Side-chain swaps in a minibinder against a protein-disulfide isomerase

The binder covered an exposed strand, neighbouring helices and nearby loops of protein-disulfide isomerase from Halarchaeum acidiphilum, whose sequence here may represent a single domain. All structures and binding outcomes were computed, not measured.

Target sequence: MTVTVFEDYACPHCAHYATEVMPRIVENYTKPGTVRYEHRDFPIPVSEEWSWAGANAARAVQDALDDAAFFEYTHTLFAHQDAYVDAGARGYDYLGTVAARRRAGSTRPT

Starting binder, 74 residues: GILDELREAKKELDDYLNNSDSDEEAIKAGLPIIDIHPKSEEEIKEAIDFLRFMYRQFKKNGVRTVKINVHLPQ

Here is the predicted structure of the unmutated complex.
Amino acid sequence: MTVTVFEDYACPHCAHYATEVMPRIVENYTKPGTVRYEHRDFPIPVSEEWSWAGANAARAVQDALDDAAFFEYTHTLFAHQDAYVDAGARGYDYLGTVAARRRAGSTRPT
Amino acid sequence: GILDELREAKKELDDYLNNSDSDEEAIKAGLPIIDIHPKSEEEIKEAIDFLRFMYRQFKKNGVRTVKINVHLPQ
């Protein structure tokens, strides 16, 4: 079954859902294969610059690594919105630092 | 039947959620939107289970600001 979720990375209600409920859905439905979970970037935007910055950073992680890394990165961004939303140059430093930690921690067997 | 059970599960969830009746109003309020697309009788049974699971999770965690849509095949 396909479940499609539309979210804005700078939105507090999206963060509440993504930190409190989404991990349970992933564990109980997505990993077992019952649900195909599709994320759609849906900048409202809550923050013109940072709704798009979060979305672009998360997609860059997905393209460089995989879907598992993408969902972990999105969870991190939603859990720490205050670290980057409307944070100027420091916000971009945060997005890059979190992305770098995901790539350094990712190992794919071949 | 199974469609009545789906409507019942959806209604229980909607009665709990503090959301609008339209996607446009949910967007203006900054709510995440969750679209569920069951395409068979088996997927409708999965959707019932999933909606009841989400209701339990939303209630347990105090999450009320989500809009959920169920799209049945025509």

Each mutant was built from and compared with the parent sequence, meaning the best design up to that point. All swaps were in the binder.

Ile27Met replaced a second-helix residue that rested on target Phe42. The mutant was predicted to bind about as well as the parent sequence. Methionine kept the contact, suggesting that either hydrophobic side chain suited this aromatic ring.

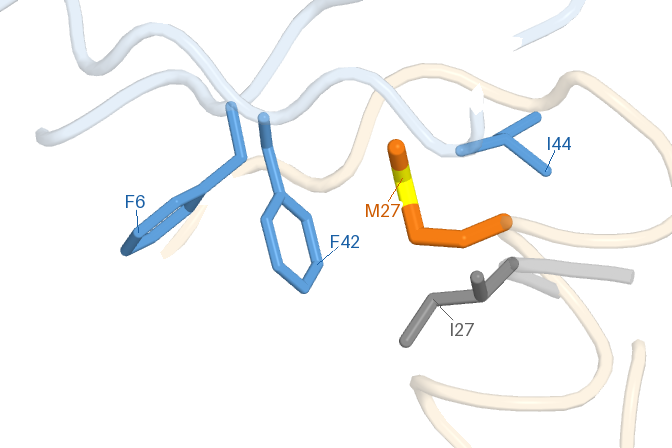
Ile27Met beside target Phe6, Phe42 and Ile44, with the old side chain gray, the new one orange and target residues blue. Here and below, any dashes link polar atoms that lie close in one sampled model; some don't hold up in repeat predictions, and the text doesn't count them.

Asn61Ser shortened a third-helix residue lying against target Glu20. The modelled binder held the target much as before. Serine still reached Glu20, so a smaller polar group apparently sufficed.

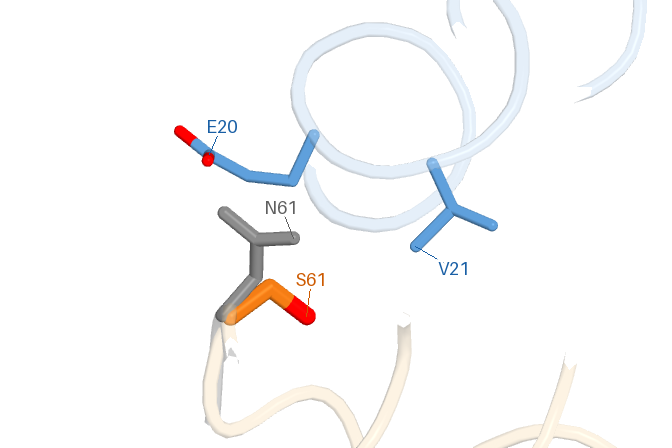
Asn61Ser with target Glu20 and Val21.

Ile34Met altered a first-strand residue touching target Val5 and Tyr17, while Ala47Glu altered a third-helix residue against target Met1. Predicted association deteriorated sharply. No reliable bound arrangement emerged, leaving no contacts to interpret. Losing a strand-favoring branched residue or crowding Met1 with a charge could each have been responsible.

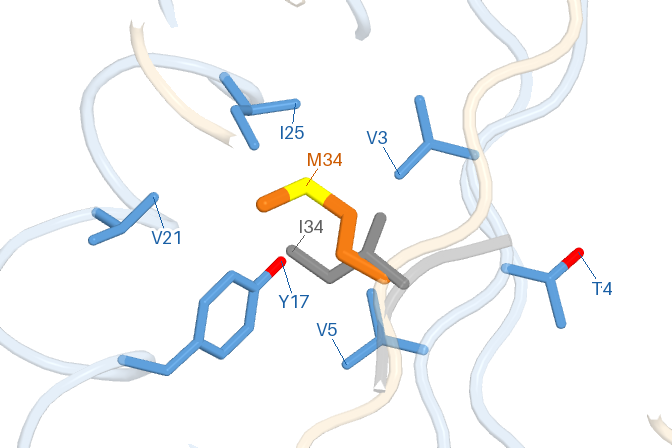
Ile34Met with target Val3, Thr4, Val5, Tyr17, Val21 and Ile25.

Ala47Glu, at the Met1 contact, was next paired with Val63Gln, in a loop touching target His16 and Val21. Together they greatly reduced predicted binding. Again the binder could not be placed with confidence. Suspicion fell on the shared glutamate, although it was never tested alone.

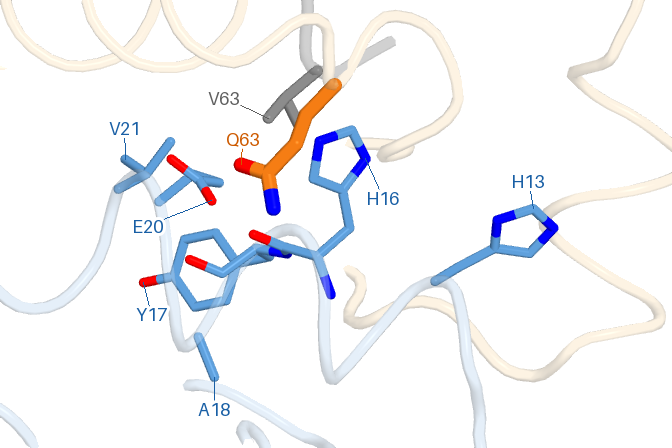
Val63Gln, laid onto the earlier pose, with target His13, His16, Tyr17, Ala18, Glu20 and Val21.

Glu46Leu changed a third-helix residue against target Met1 and Thr34, and Val63Leu enlarged the loop residue against His16 and Val21. Computed affinity came out about even. Leu46 additionally reached target Tyr29, and Leu63 exchanged Val21 for Tyr17. Binder Phe50 and Phe58 lost some packing, however, so gains and losses may have cancelled.

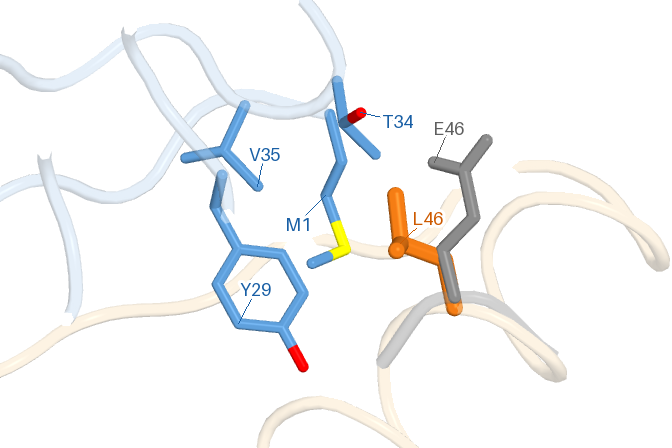
Glu46Leu with target Met1, Tyr29, Thr34 and Val35.

Ala29Met lengthened a second-helix residue that only grazed target His13. The predicted interaction was neither stronger nor weaker. Methionine remained just as marginal, probably too peripheral for its bulk to matter.

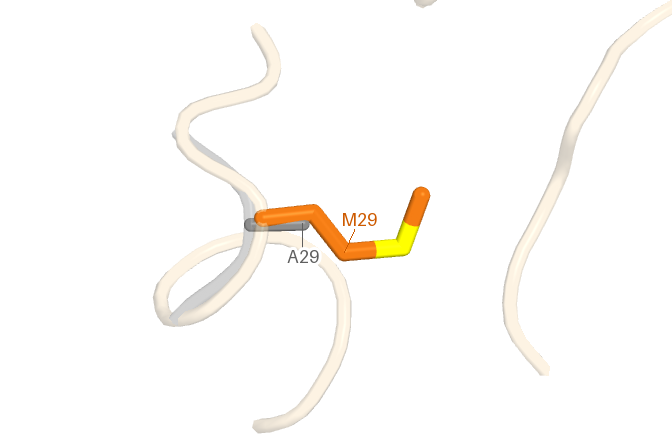
Ala29Met, with no target residue near enough to draw.

His37Thr changed a first-strand residue whose backbone hydrogen-bonded to target Thr2, and Glu46Gln removed the charge beside Met1 and Thr34. This mutant was predicted to bind tighter and became the parent sequence. Both positions kept their contacts, which therefore did not explain the gain. Threonine may have steadied the strand, or neutral glutamine may have suited Met1 better, but neither swap was isolated.

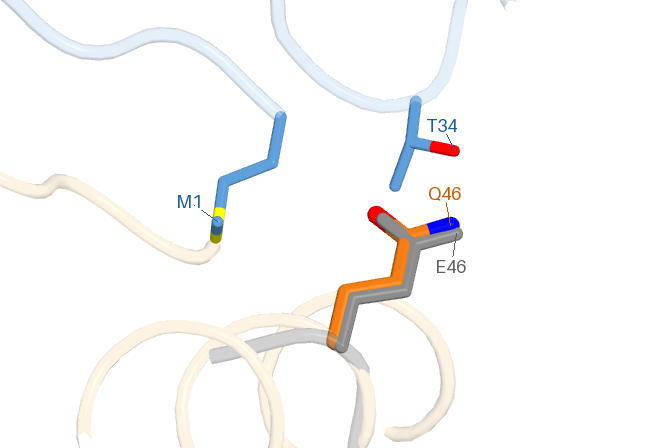
Glu46Gln with target Met1 and Thr34.

Asp35Glu lengthened a first-strand residue that paired with the backbone of target Thr4 and touched Phe6. In the model, the binder bound much as before. Glutamate preserved both interactions, as was reasonable for a similar side chain at a position bonded through its backbone.

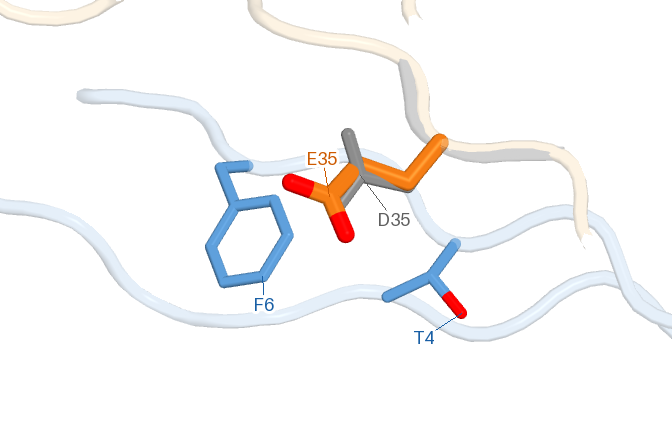
Asp35Glu with target Thr4 and Phe6.

Leu31Met altered a loop residue that skimmed target His13, and Thr65Arg replaced a loop residue hydrogen-bonded to that histidine. Predicted association deteriorated. Met31 made only glancing contacts with target Cys11, His13, Cys14 and Phe42, while Arg65 lay against His13 without the hydrogen bond. That loss was a plausible cause, though Met31 could also have contributed.

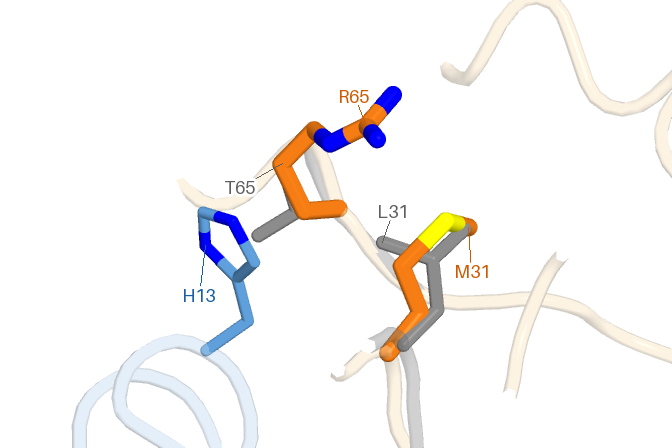
Leu31Met and Thr65Arg with target His13.

Leu31Ile, at the fringe of target His13, was combined with Asp35Glu, at the Thr4 and Phe6 contact. The pair reduced computed binding. Glu35 kept its interactions, Ile31 brushed His13, Cys14 and Phe42, and binder Thr65 lost its hydrogen bond to His13. Since Asp35Glu alone had been neutral, Leu31Ile was the likelier cause, perhaps by disturbing the loops around that histidine.

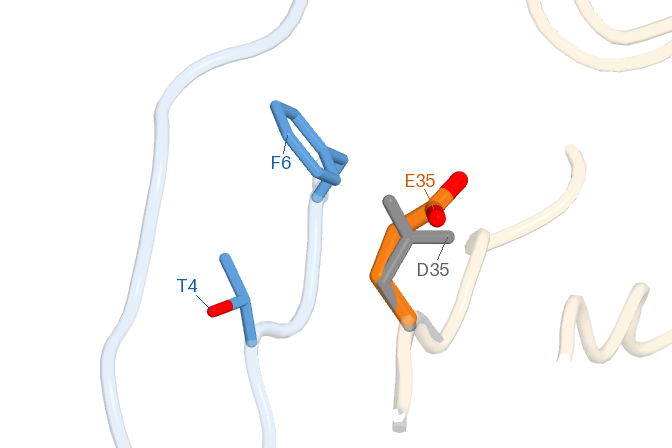
Asp35Glu with target Thr4 and Phe6.

Phe53Met replaced a third-helix ring that spanned target Arg24, Ile25, Asn28 and Tyr29. Predicted affinity fell behind that of the parent sequence. Methionine retained only Tyr29, suggesting that a narrow, flexible chain could not cover this patch as a flat ring did.

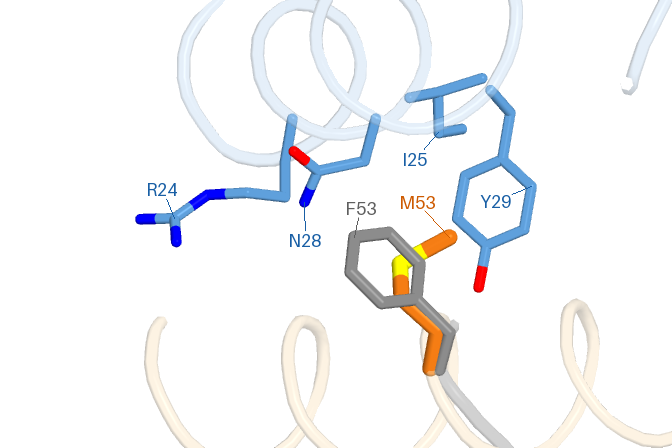
Phe53Met with target Arg24, Ile25, Asn28 and Tyr29.

Ile36Glu put a charge at a first-strand position that leaned on target Met1. The modelled interaction became weaker. Glutamate found no stable partner and the binder shifted, pulling its Ile27 from target Phe42 and its Pro32 from His13 and Cys14. The hydrophobic isoleucine had probably helped seat the strand.

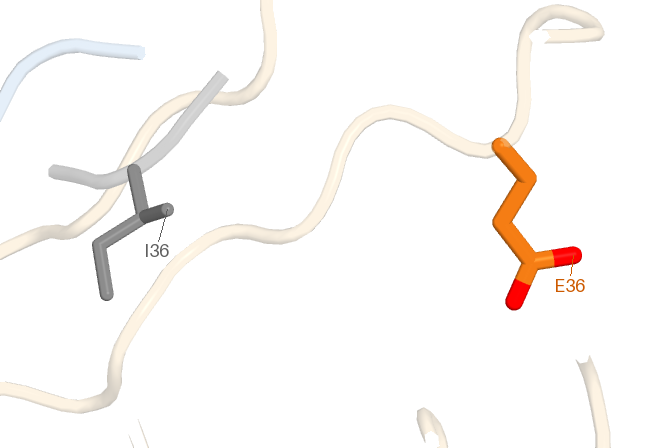
Ile36Glu, with the old binder laid onto the new pose and no target residue near enough to draw.

Pro32Asn changed the loop residue just before the first strand, which touched target His13 and Cys14. The mutant was predicted to bind more weakly. Asparagine kept only Cys14, and binder Val63 and Val66 lost contact with target Val21 and Tyr17, respectively. Proline's rigid ring may have both provided packing and held the loop in shape.

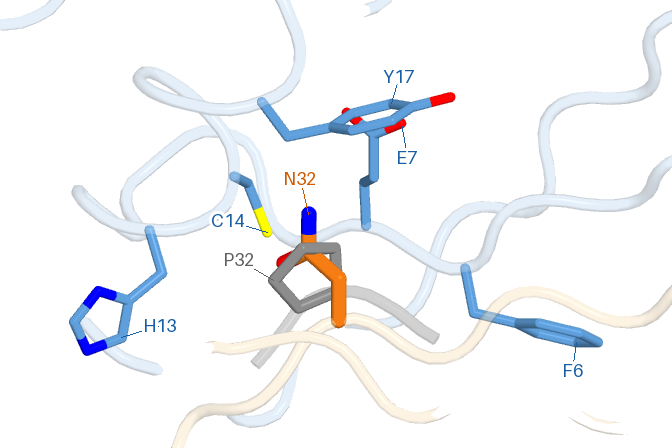
Pro32Asn with target Phe6, Glu7, His13, Cys14 and Tyr17.

Ile36His altered the strand contact with target Met1, and Phe50Val shrank a third-helix residue nestled among target Met1, Val3, Ile25, Tyr29 and Val35. The binder was expected to bind far less avidly. His36 made no lasting contact, and Val50 reached neither Val3 nor Ile25. The binder shifted, breaking the backbone hydrogen bond from its Ile33 to target Phe6. Both swaps plausibly eroded the same hydrophobic cluster, but their shares could not be separated.

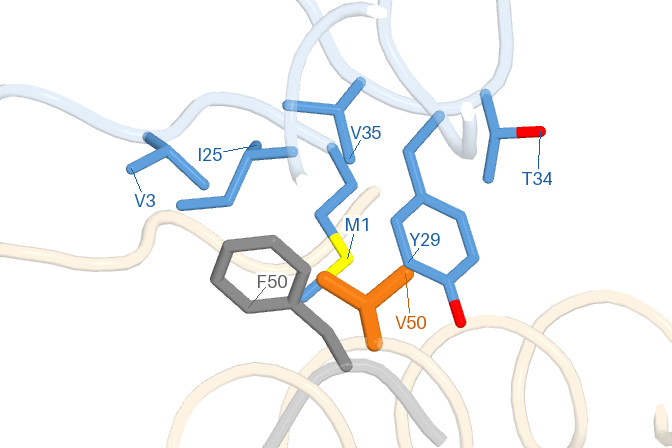
Phe50Val with target Met1, Val3, Ile25, Tyr29, Thr34 and Val35.

Phe53Leu replaced the ring over target Arg24, Ile25, Asn28 and Tyr29, while Gln57Leu changed a residue one turn along, against Val21 and Arg24. Predicted association deteriorated greatly. Leu57 kept its partners, but Leu53 lost Arg24 and Ile25. As with Phe53Met, removing the ring probably cost coverage, although a penalty from Gln57Leu could not be excluded.

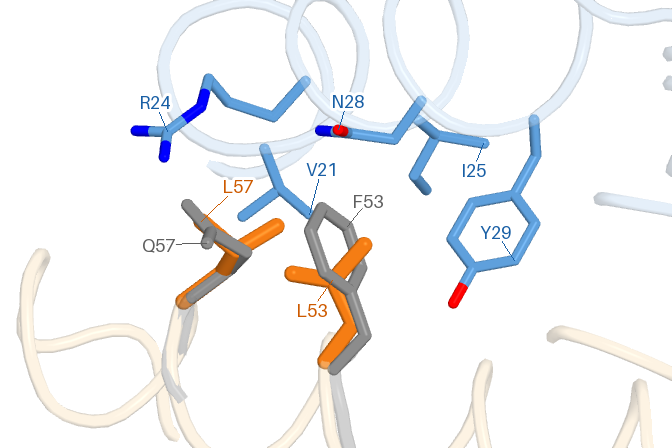
Phe53Leu and Gln57Leu with target Val21, Arg24, Ile25, Asn28 and Tyr29.

His71Ile changed a second-strand residue with no consistent target contact. The swap boosted predicted binding and was carried forward. Isoleucine also stayed clear of the target, so contacts did not explain the gain. Its preference for strands may have stabilized the binder's own fold.

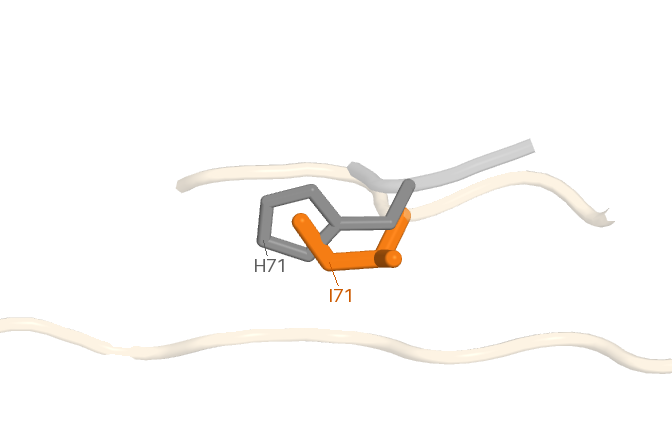
His71Ile, with no target residue near enough to draw.

The best design overall carried His37Thr, Glu46Gln and His71Ile. It had a confidently modelled interface and was predicted to bind far better than the starting binder.

Final binder: GILDELREAKKELDDYLNNSDSDEEAIKAGLPIIDITPKSEEEIKQAIDFLRFMYRQFKKNGVRTVKINVILPQ

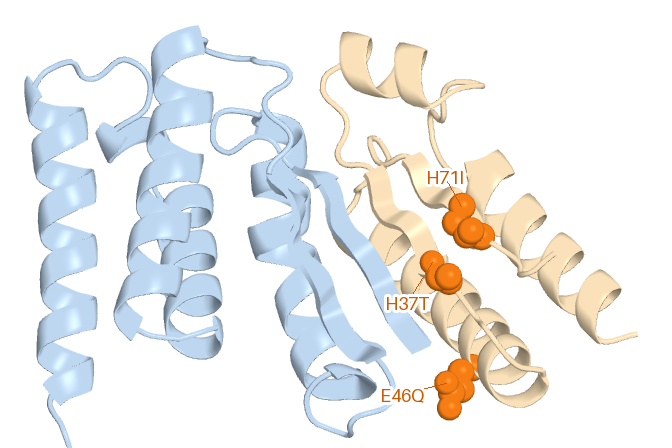
The final complex, with the target pale blue, the binder pale orange and side chains differing from the start as orange spheres.

The predictions favored a binder that paired its backbone at positions 33, 35 and 37 with target Phe6, Thr4 and Thr2, with hydrophobic Ile34 and Ile36 alongside. On the binder's third helix, they favored aromatic Phe53 across target Arg24, Ile25, Asn28 and Tyr29 and, on less direct evidence, bulky Phe50 in the adjoining hydrophobic patch and small Ala47 against Met1. Around target His13, they favored rigid Pro32 and probably Leu31 and a hydrogen-bonding Thr65. The gains came with strand-favoring Ile71 and with Thr37 and neutral Gln46 as a pair, while positions 27, 29, 35 and 61 tolerated the side chains tried. The changes to avoid were a charge at position 36, loss of the ring at 32 or 53 and, more tentatively, a small residue at 50, glutamate at 47 or disruption of the hydrogen bond to target His13.